Biochemist: The target is a polyvalent protein metallopeptidase domain-containing protein from Alphaproteobacteria, possibly just one domain of it.

Target sequence: MRSATFCETCSRFCAEAFFAKTGISVRHGGDRAFYAPGPDFVQMPAFEVFRDAQSYYATLSHEATHWTEPKSRLDRSFDQKRFGDDGYAREELVAELGAAFLCADLGLMLSERTDHSDYIGFWLKVLKEDKRAIFSAAAHAQRAVDYLESAVDRDSVHA

Starting minibinder: MSEEELRMMKELTYRLLEIMKNEGVIMDKEEFRRYREAVDRATNLVEAQSVFIAAIRKLVRRLEQ

This is the structural model for those sequences.
Amino acid sequence: MRSATFCETCSRFCAEAFFAKTGISVRHGGDRAFYAPGPDFVQMPAFEVFRDAQSYYATLSHEATHWTEPKSRLDRSFDQKRFGDDGYAREELVAELGAAFLCADLGLMLSERTDHSDYIGFWLKVLKEDKRAIFSAAAHAQRAVDYLESAVDRDSVHA
Amino acid sequence: MSEEELRMMKELTYRLLEIMKNEGVIMDKEEFRRYREAVDRATNLVEAQSVFIAAIRKLVRRLEQ
Repeated sequence: MRSATFCETCSRFCAEAFFAKTGISVRHGGDRAFYAPGPDFVQMPAFEVFRDAQSYYATLSHEATHWTEPKSRLDRSFDQKRFGDDGYAREELVAELGAAFLCADLGLMLSERTDHSDYIGFWLKVLKEDKRAIFSAAAHAQRAVDYLESAVDRDSVHA
Repeated sequence: MSEEELRMMKELTYRLLEIMKNEGVIMDKEEFRRYREAVDRATNLVEAQSVFIAAIRKLVRRLEQ
């Protein structure tokens, strides 16, 4: 008898194993998810606070994309002088695209995020202001996903 | 609720496809038609997002060379 292989539980196991191998220092607590560049960790609200595992791992994918930003990894920066205050917004676009790419690779459903209308509106605004910003963000996002997947492959070899 | 999100996701995807077509060699007219038809056929948010992600990944491949 075939079980529901597309169920949330199956996707959770794949995602859990993936992130365990990335080397990301993940801490749990508080009400907010973020990446802290100085001390180099990702903070996540407790797993039980999320509506489902897909929401948790979509959020973690977003923060993991930020984790690739530092000089020790991908050294992503957006010149504030050329982009003004949009530098933060462009890094957030990279993280949203990286989450989408990584979730797709892990078999997670993207529709599980609770604020879809907000980020779609944000992307539409970015396209209006600078058409080529999304091209740059997409390239950065793919490199971030490649970096994360490569880290997992290296851990598998060295474990 | 998901109907409005589907409509917005389709609009975002259509705008991306127009940009890719208008940026010269990124997407030709036949590729544009195929992607646009895929957006037209999407009946839920996941399907529409899948087309958007596929289009963006095609963009990345073209920008690498």

Where is the site?

Structural biologist: It is a largely helical, hydrophobic surface around target F101, I120, W123 and F135, met by binder helices 1 and 3. Everything I say about structures and binding comes from computed predictions, not measurements. Each trial modifies the reference, the best design so far.

Biochemist: What do the binder substitutions E5R and Q49H do?

Structural biologist: E5, in helix 1, grazes target H116, S117 and I120; Q49, in helix 3, rests against target L110. The pair ranks higher and becomes the reference. R5 makes little contact, while H49 keeps L110 and hydrogen-bonds to target Y119, a plausible contribution.

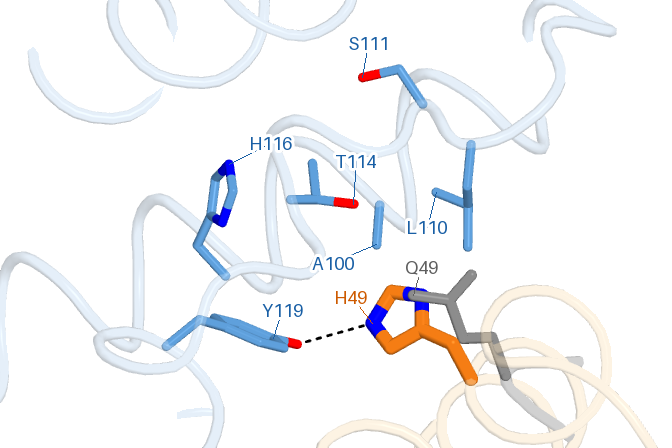
Q49H near target L110 and Y119, with the old side chain gray, the new orange and target residues blue. The close-ups each come from a single predicted structure, whose polar contacts are dashed; a bond that most other predictions lack is treated as absent in the text.

Biochemist: And E11Q with R57Y?

Structural biologist: E11 touches target L124; R57 lies against target F101, salt-bridges D105 and hydrogen-bonds Q142. The predicted effect is strongly negative, so both are dropped. Neither new residue can be placed reliably, though tyrosine cannot supply arginine's charge.

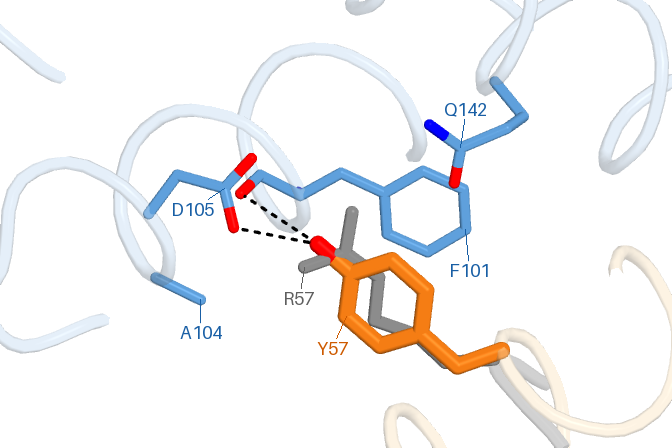
R57Y beside target F101, D105 and Q142.

Biochemist: What about M8E and I19V, in helix 1?

Structural biologist: M8 contacts target I120, and I19 contacts target L127, K131 and F135. The pair is predicted to boost binding and is kept. V19 retains only K131, but E8 hydrogen-bonds to target H116, which may outweigh the lost packing.

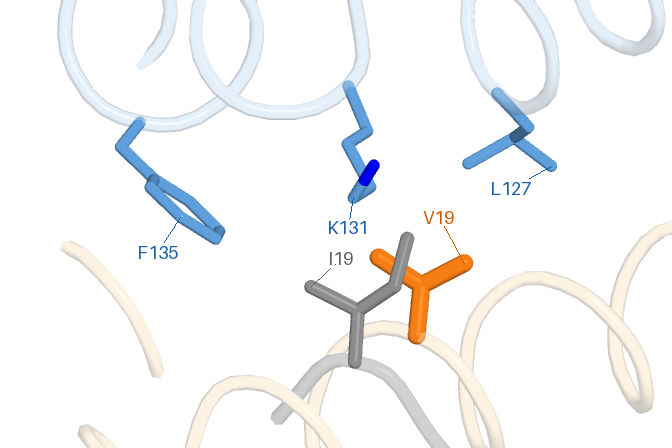
I19V with target L127, K131 and F135.

Biochemist: How do F52W and I56L fare in helix 3?

Structural biologist: Both old residues touch target W123, and I56 also meets target L97 and F101. This is a better predicted binder and the new reference. W52 keeps W123, L56 keeps F101, and both reach target I134, suggesting a closer hydrophobic fit.

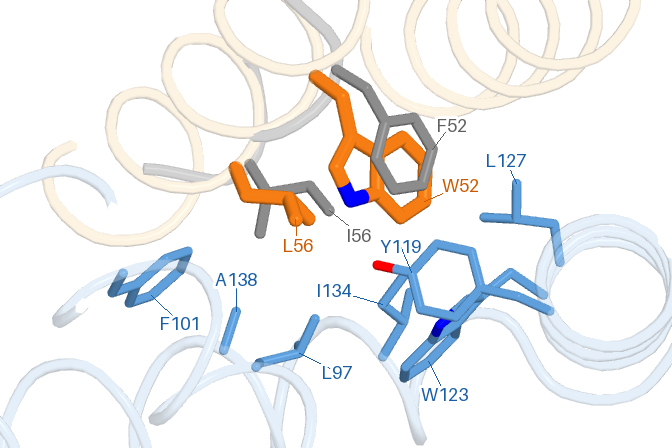
F52W and I56L among target F101, W123 and I134.

Biochemist: What happens with R5L and I53L?

Structural biologist: R5 now salt-bridges target E112 and contacts H116; I53 nestles among target A100, F101, A104 and M109. The variant ranks far lower and is discarded. L5 cannot form the salt bridge, and L53 misses A104 and M109, so both charge and shape may matter.

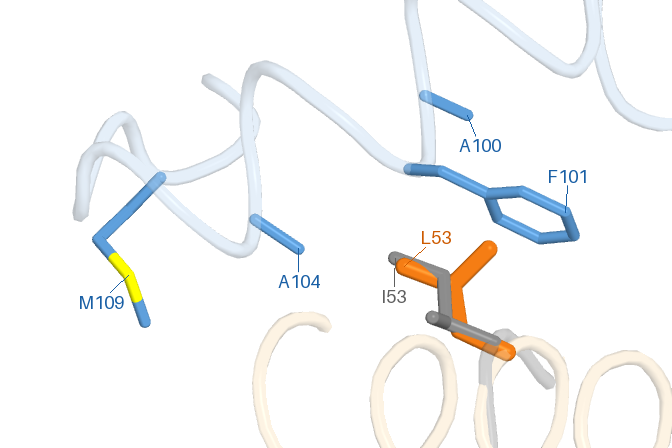
I53L with target A100, F101, A104 and M109.

Biochemist: And E8D with L59R?

Structural biologist: E8 bonds to target H116 and touches I120; L59 leans on target F135. These substitutions are predicted to destabilize the complex greatly, so the reference stands. The shorter D8 hardly reaches either partner. R59 still meets F135, but its charge may suit that nonpolar patch poorly.

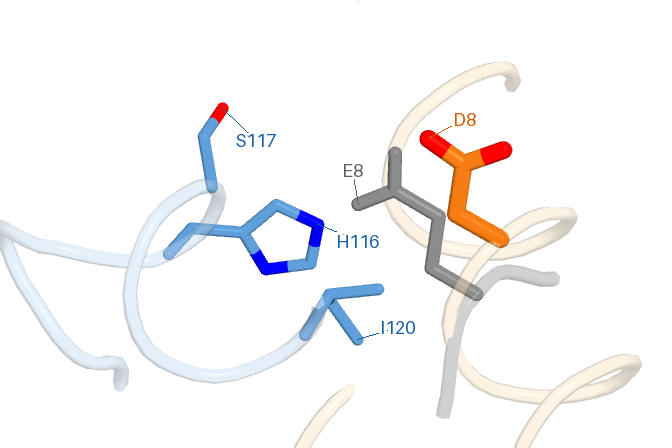
E8D near target H116 and I120.

Biochemist: What about E8S with L45E?

Structural biologist: E8 has those same partners, and L45, in helix 3, touches target S111. The predicted effect is negative, and neither is kept. S8 retains only I120, while E45 hydrogen-bonds to H116, perhaps without making up for E8's lost bond.

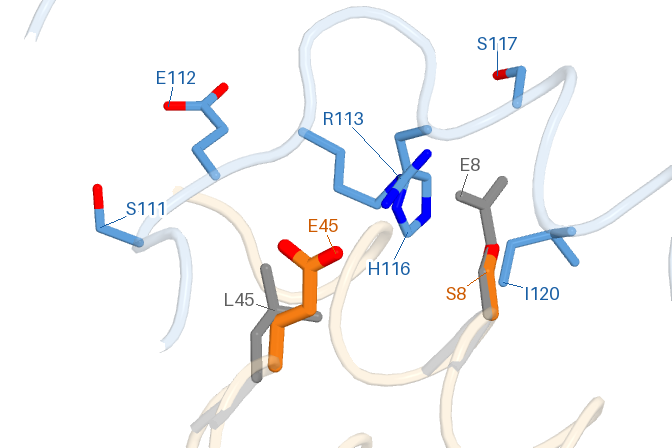
L45E and E8S around target S111, H116 and I120.

Biochemist: And L45F with S50A?

Structural biologist: L45 sits against target S111, while S50 only brushes target M109. This is a poorer predicted binder, also set aside. A50 has no stable contact, and F45 covers target E112, H116 and I120. Its bulk may displace binder R5 and E8, whose polar bonds there disappear.

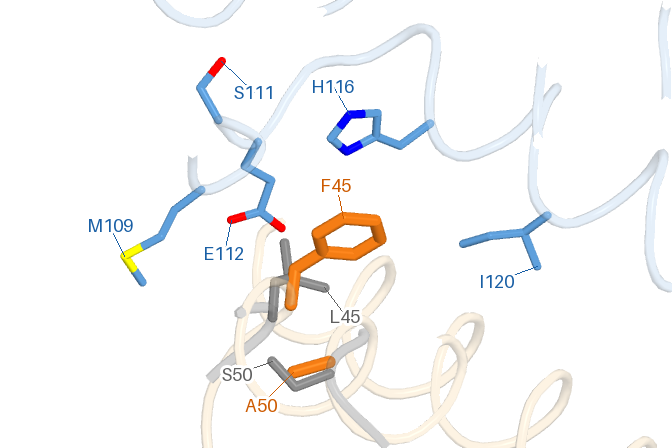
L45F and S50A near target M109, E112 and H116.

Biochemist: What comes of E23A and V60M?

Structural biologist: E23, in helix 1, salt-bridges target K131 and touches F135; V60, in helix 3, meets target A138, A139 and Q142. The pair is predicted to diminish binding sharply and is dropped. A23 makes no lasting contact and M60 loses Q142. The missing charge pair is one possible cause.

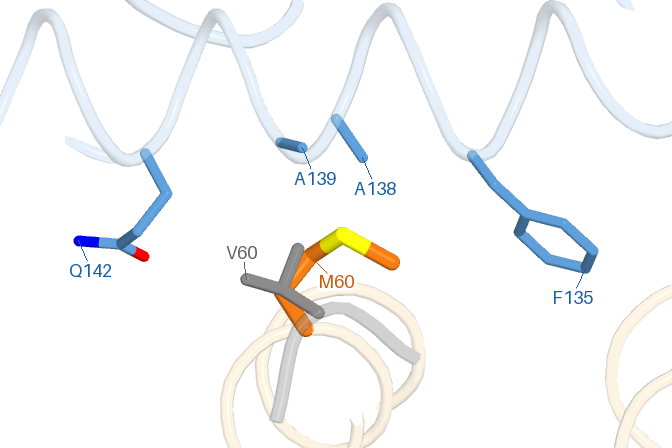
V60M beside target A138, A139 and Q142.

Biochemist: How about E8H and M9F?

Structural biologist: Both old residues touch target I120, with E8 also bonded to target H116. The design ranks much lower, leaving the reference unchanged. F9 adds target Y119, but H8 lacks the H116 bond and binder R5 also leaves H116. Extra packing apparently cannot compensate.

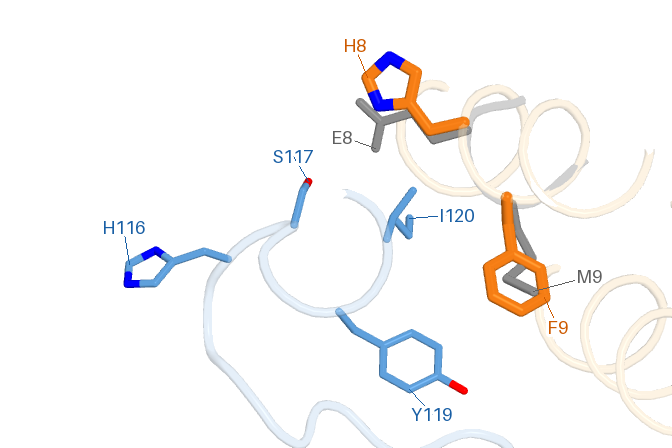
M9F and E8H with target H116, Y119 and I120.

Biochemist: What do L45E, V46E and L59A do together?

Structural biologist: L45 and V46 contact target S111, and L59 contacts target F135. The trio is predicted to stabilize the complex and becomes the reference. E45 hydrogen-bonds to target H116, E46 meets target M109, and A59 keeps F135, which binder L16 and M20 now reach. Unlike in the earlier L45E trial, E8 remains, so two glutamates may cooperate at H116, though no substitution is isolated.

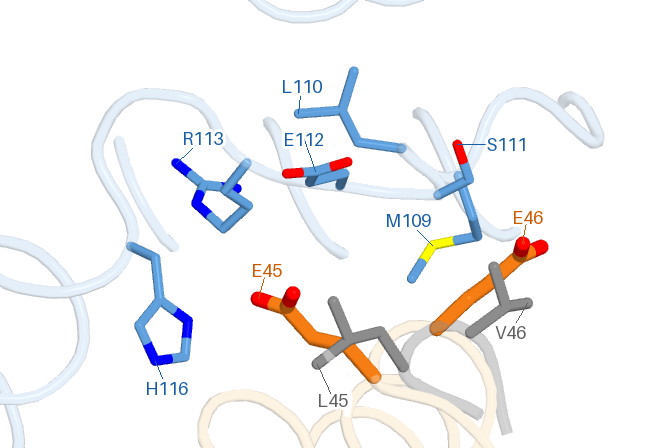
L45E and V46E near target M109, S111 and H116.

Biochemist: And R15V with W52Y?

Structural biologist: R15, in helix 1, lies along target L124 and L127; W52 spans target W123, L127 and I134. This much poorer predicted binder is discarded. V15 keeps both partners, whereas Y52 only skims the surface, suggesting that the smaller ring underfills the space.

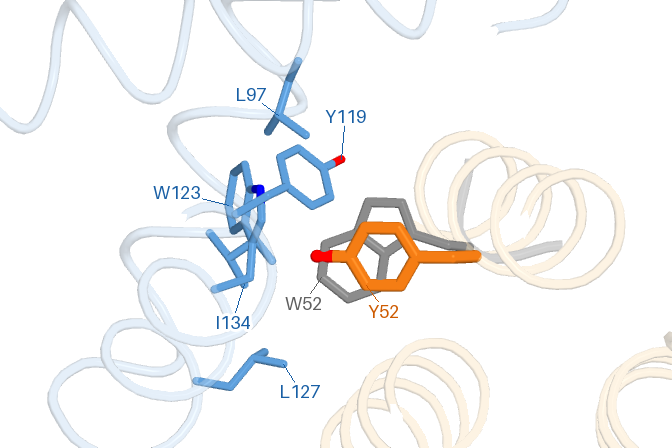
W52Y among target W123, L127 and I134.

Biochemist: What about W52V and L56I?

Structural biologist: W52 has the same partners, and L56 touches target F101, I134 and F135. The predicted effect is strongly negative, so W52 and L56 stay. Both replacements reach only target W123, probably leaving the hydrophobic center poorly filled.

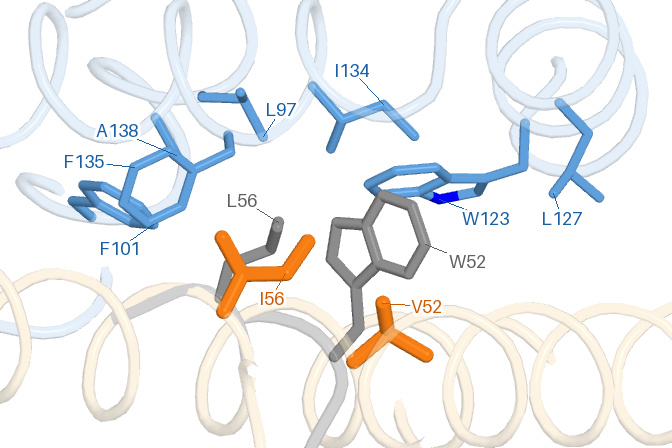
L56I and W52V with target F101, W123 and I134.

Biochemist: How do M9W and E46Y fare?

Structural biologist: M9 contacts target Y119 and I120, and E46 contacts target M109. The pair ranks lower and is not kept. Those contacts survive, and W9 adds target L110 and a hydrogen bond to E112. However, binder R5 and E45 lose hydrogen bonds, possibly through crowding.

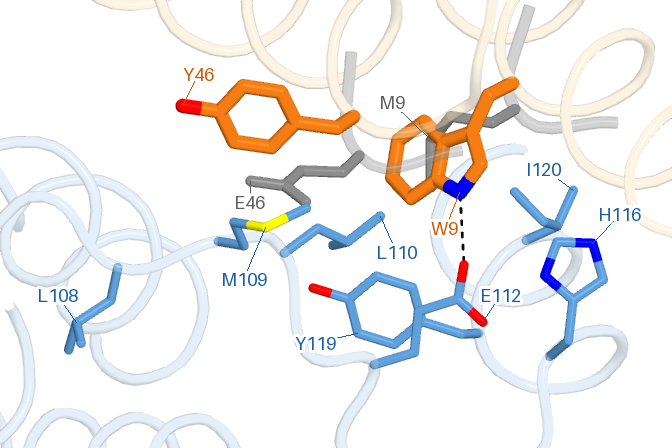
M9W and E46Y around target M109, E112 and Y119.

Biochemist: And R5A with A59I?

Structural biologist: R5 salt-bridges target E112, bonds to the R113 backbone and touches H116; A59 meets target F135. The substitutions are predicted to diminish binding and are dropped. A5 keeps only H116. I59 holds F135, but binder L16 and M20 lose it, so either change could be responsible.

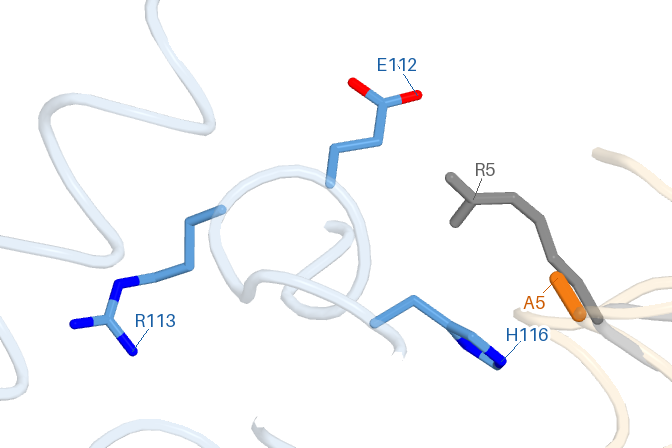
R5A beside target E112, R113 and H116.

Biochemist: What about E45D and R57H?

Structural biologist: E45 bonds to target H116, and R57 engages target F101, D105 and Q142. The variant ranks far lower, so the reference holds. D45 scarcely reaches H116. H57 still meets F101 and Q142 but lacks the D105 salt bridge and a bond to F101's backbone. Both replacements may be too short, and histidine is mostly uncharged.

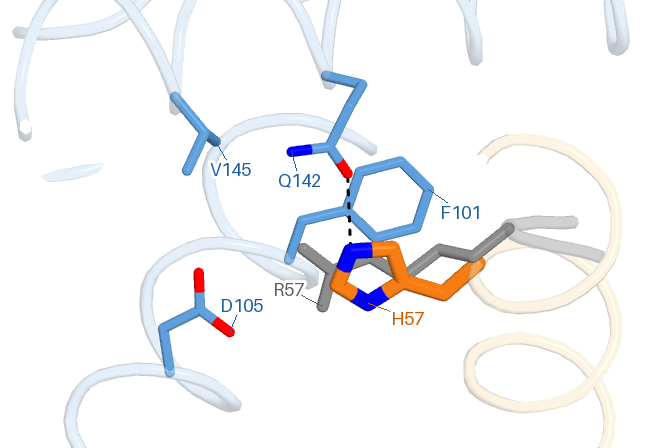
R57H with target F101, D105 and Q142.

Biochemist: Which design is best overall?

Structural biologist: The one carrying E5R, M8E, I19V, L45E, V46E, Q49H, F52W, I56L and L59A. It is a far better predicted binder than the start, with a confidently modelled interface.

Its sequence: MSEERLREMKELTYRLLEVMKNEGVIMDKEEFRRYREAVDRATNEEEAHSVWIAALRKAVRRLEQ

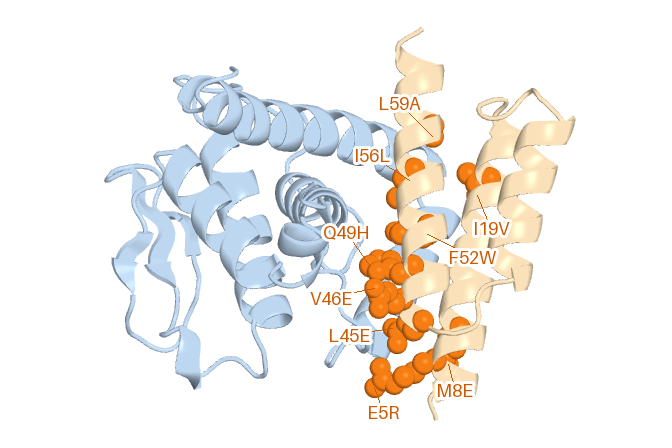
The final complex, with the target pale blue, the binder pale orange and side chains that differ from the start as orange spheres.

Biochemist: So what does this target want from a binder?

Structural biologist: The predictions favor a hydrophobic center: binder W52's large ring against target W123 and I134, and aliphatic I53 and L56 against target F101. Binder L12 covers target I120 and L124, while binder L16, M20, A59 and L63 surround target F135.

Around that center, they favor polar side chains with enough reach: binder R57 to target D105, R5 to target E112, E8 and E45 to target H116, H49 to target Y119, and E23 to target K131 or R132.

They disfavor smaller residues at 52, shortening or neutralizing those charged side chains, and aromatics at 9 or 45, where added packing accompanies lost hydrogen bonds. Because the substitutions come in groups, each single-position preference remains an inference.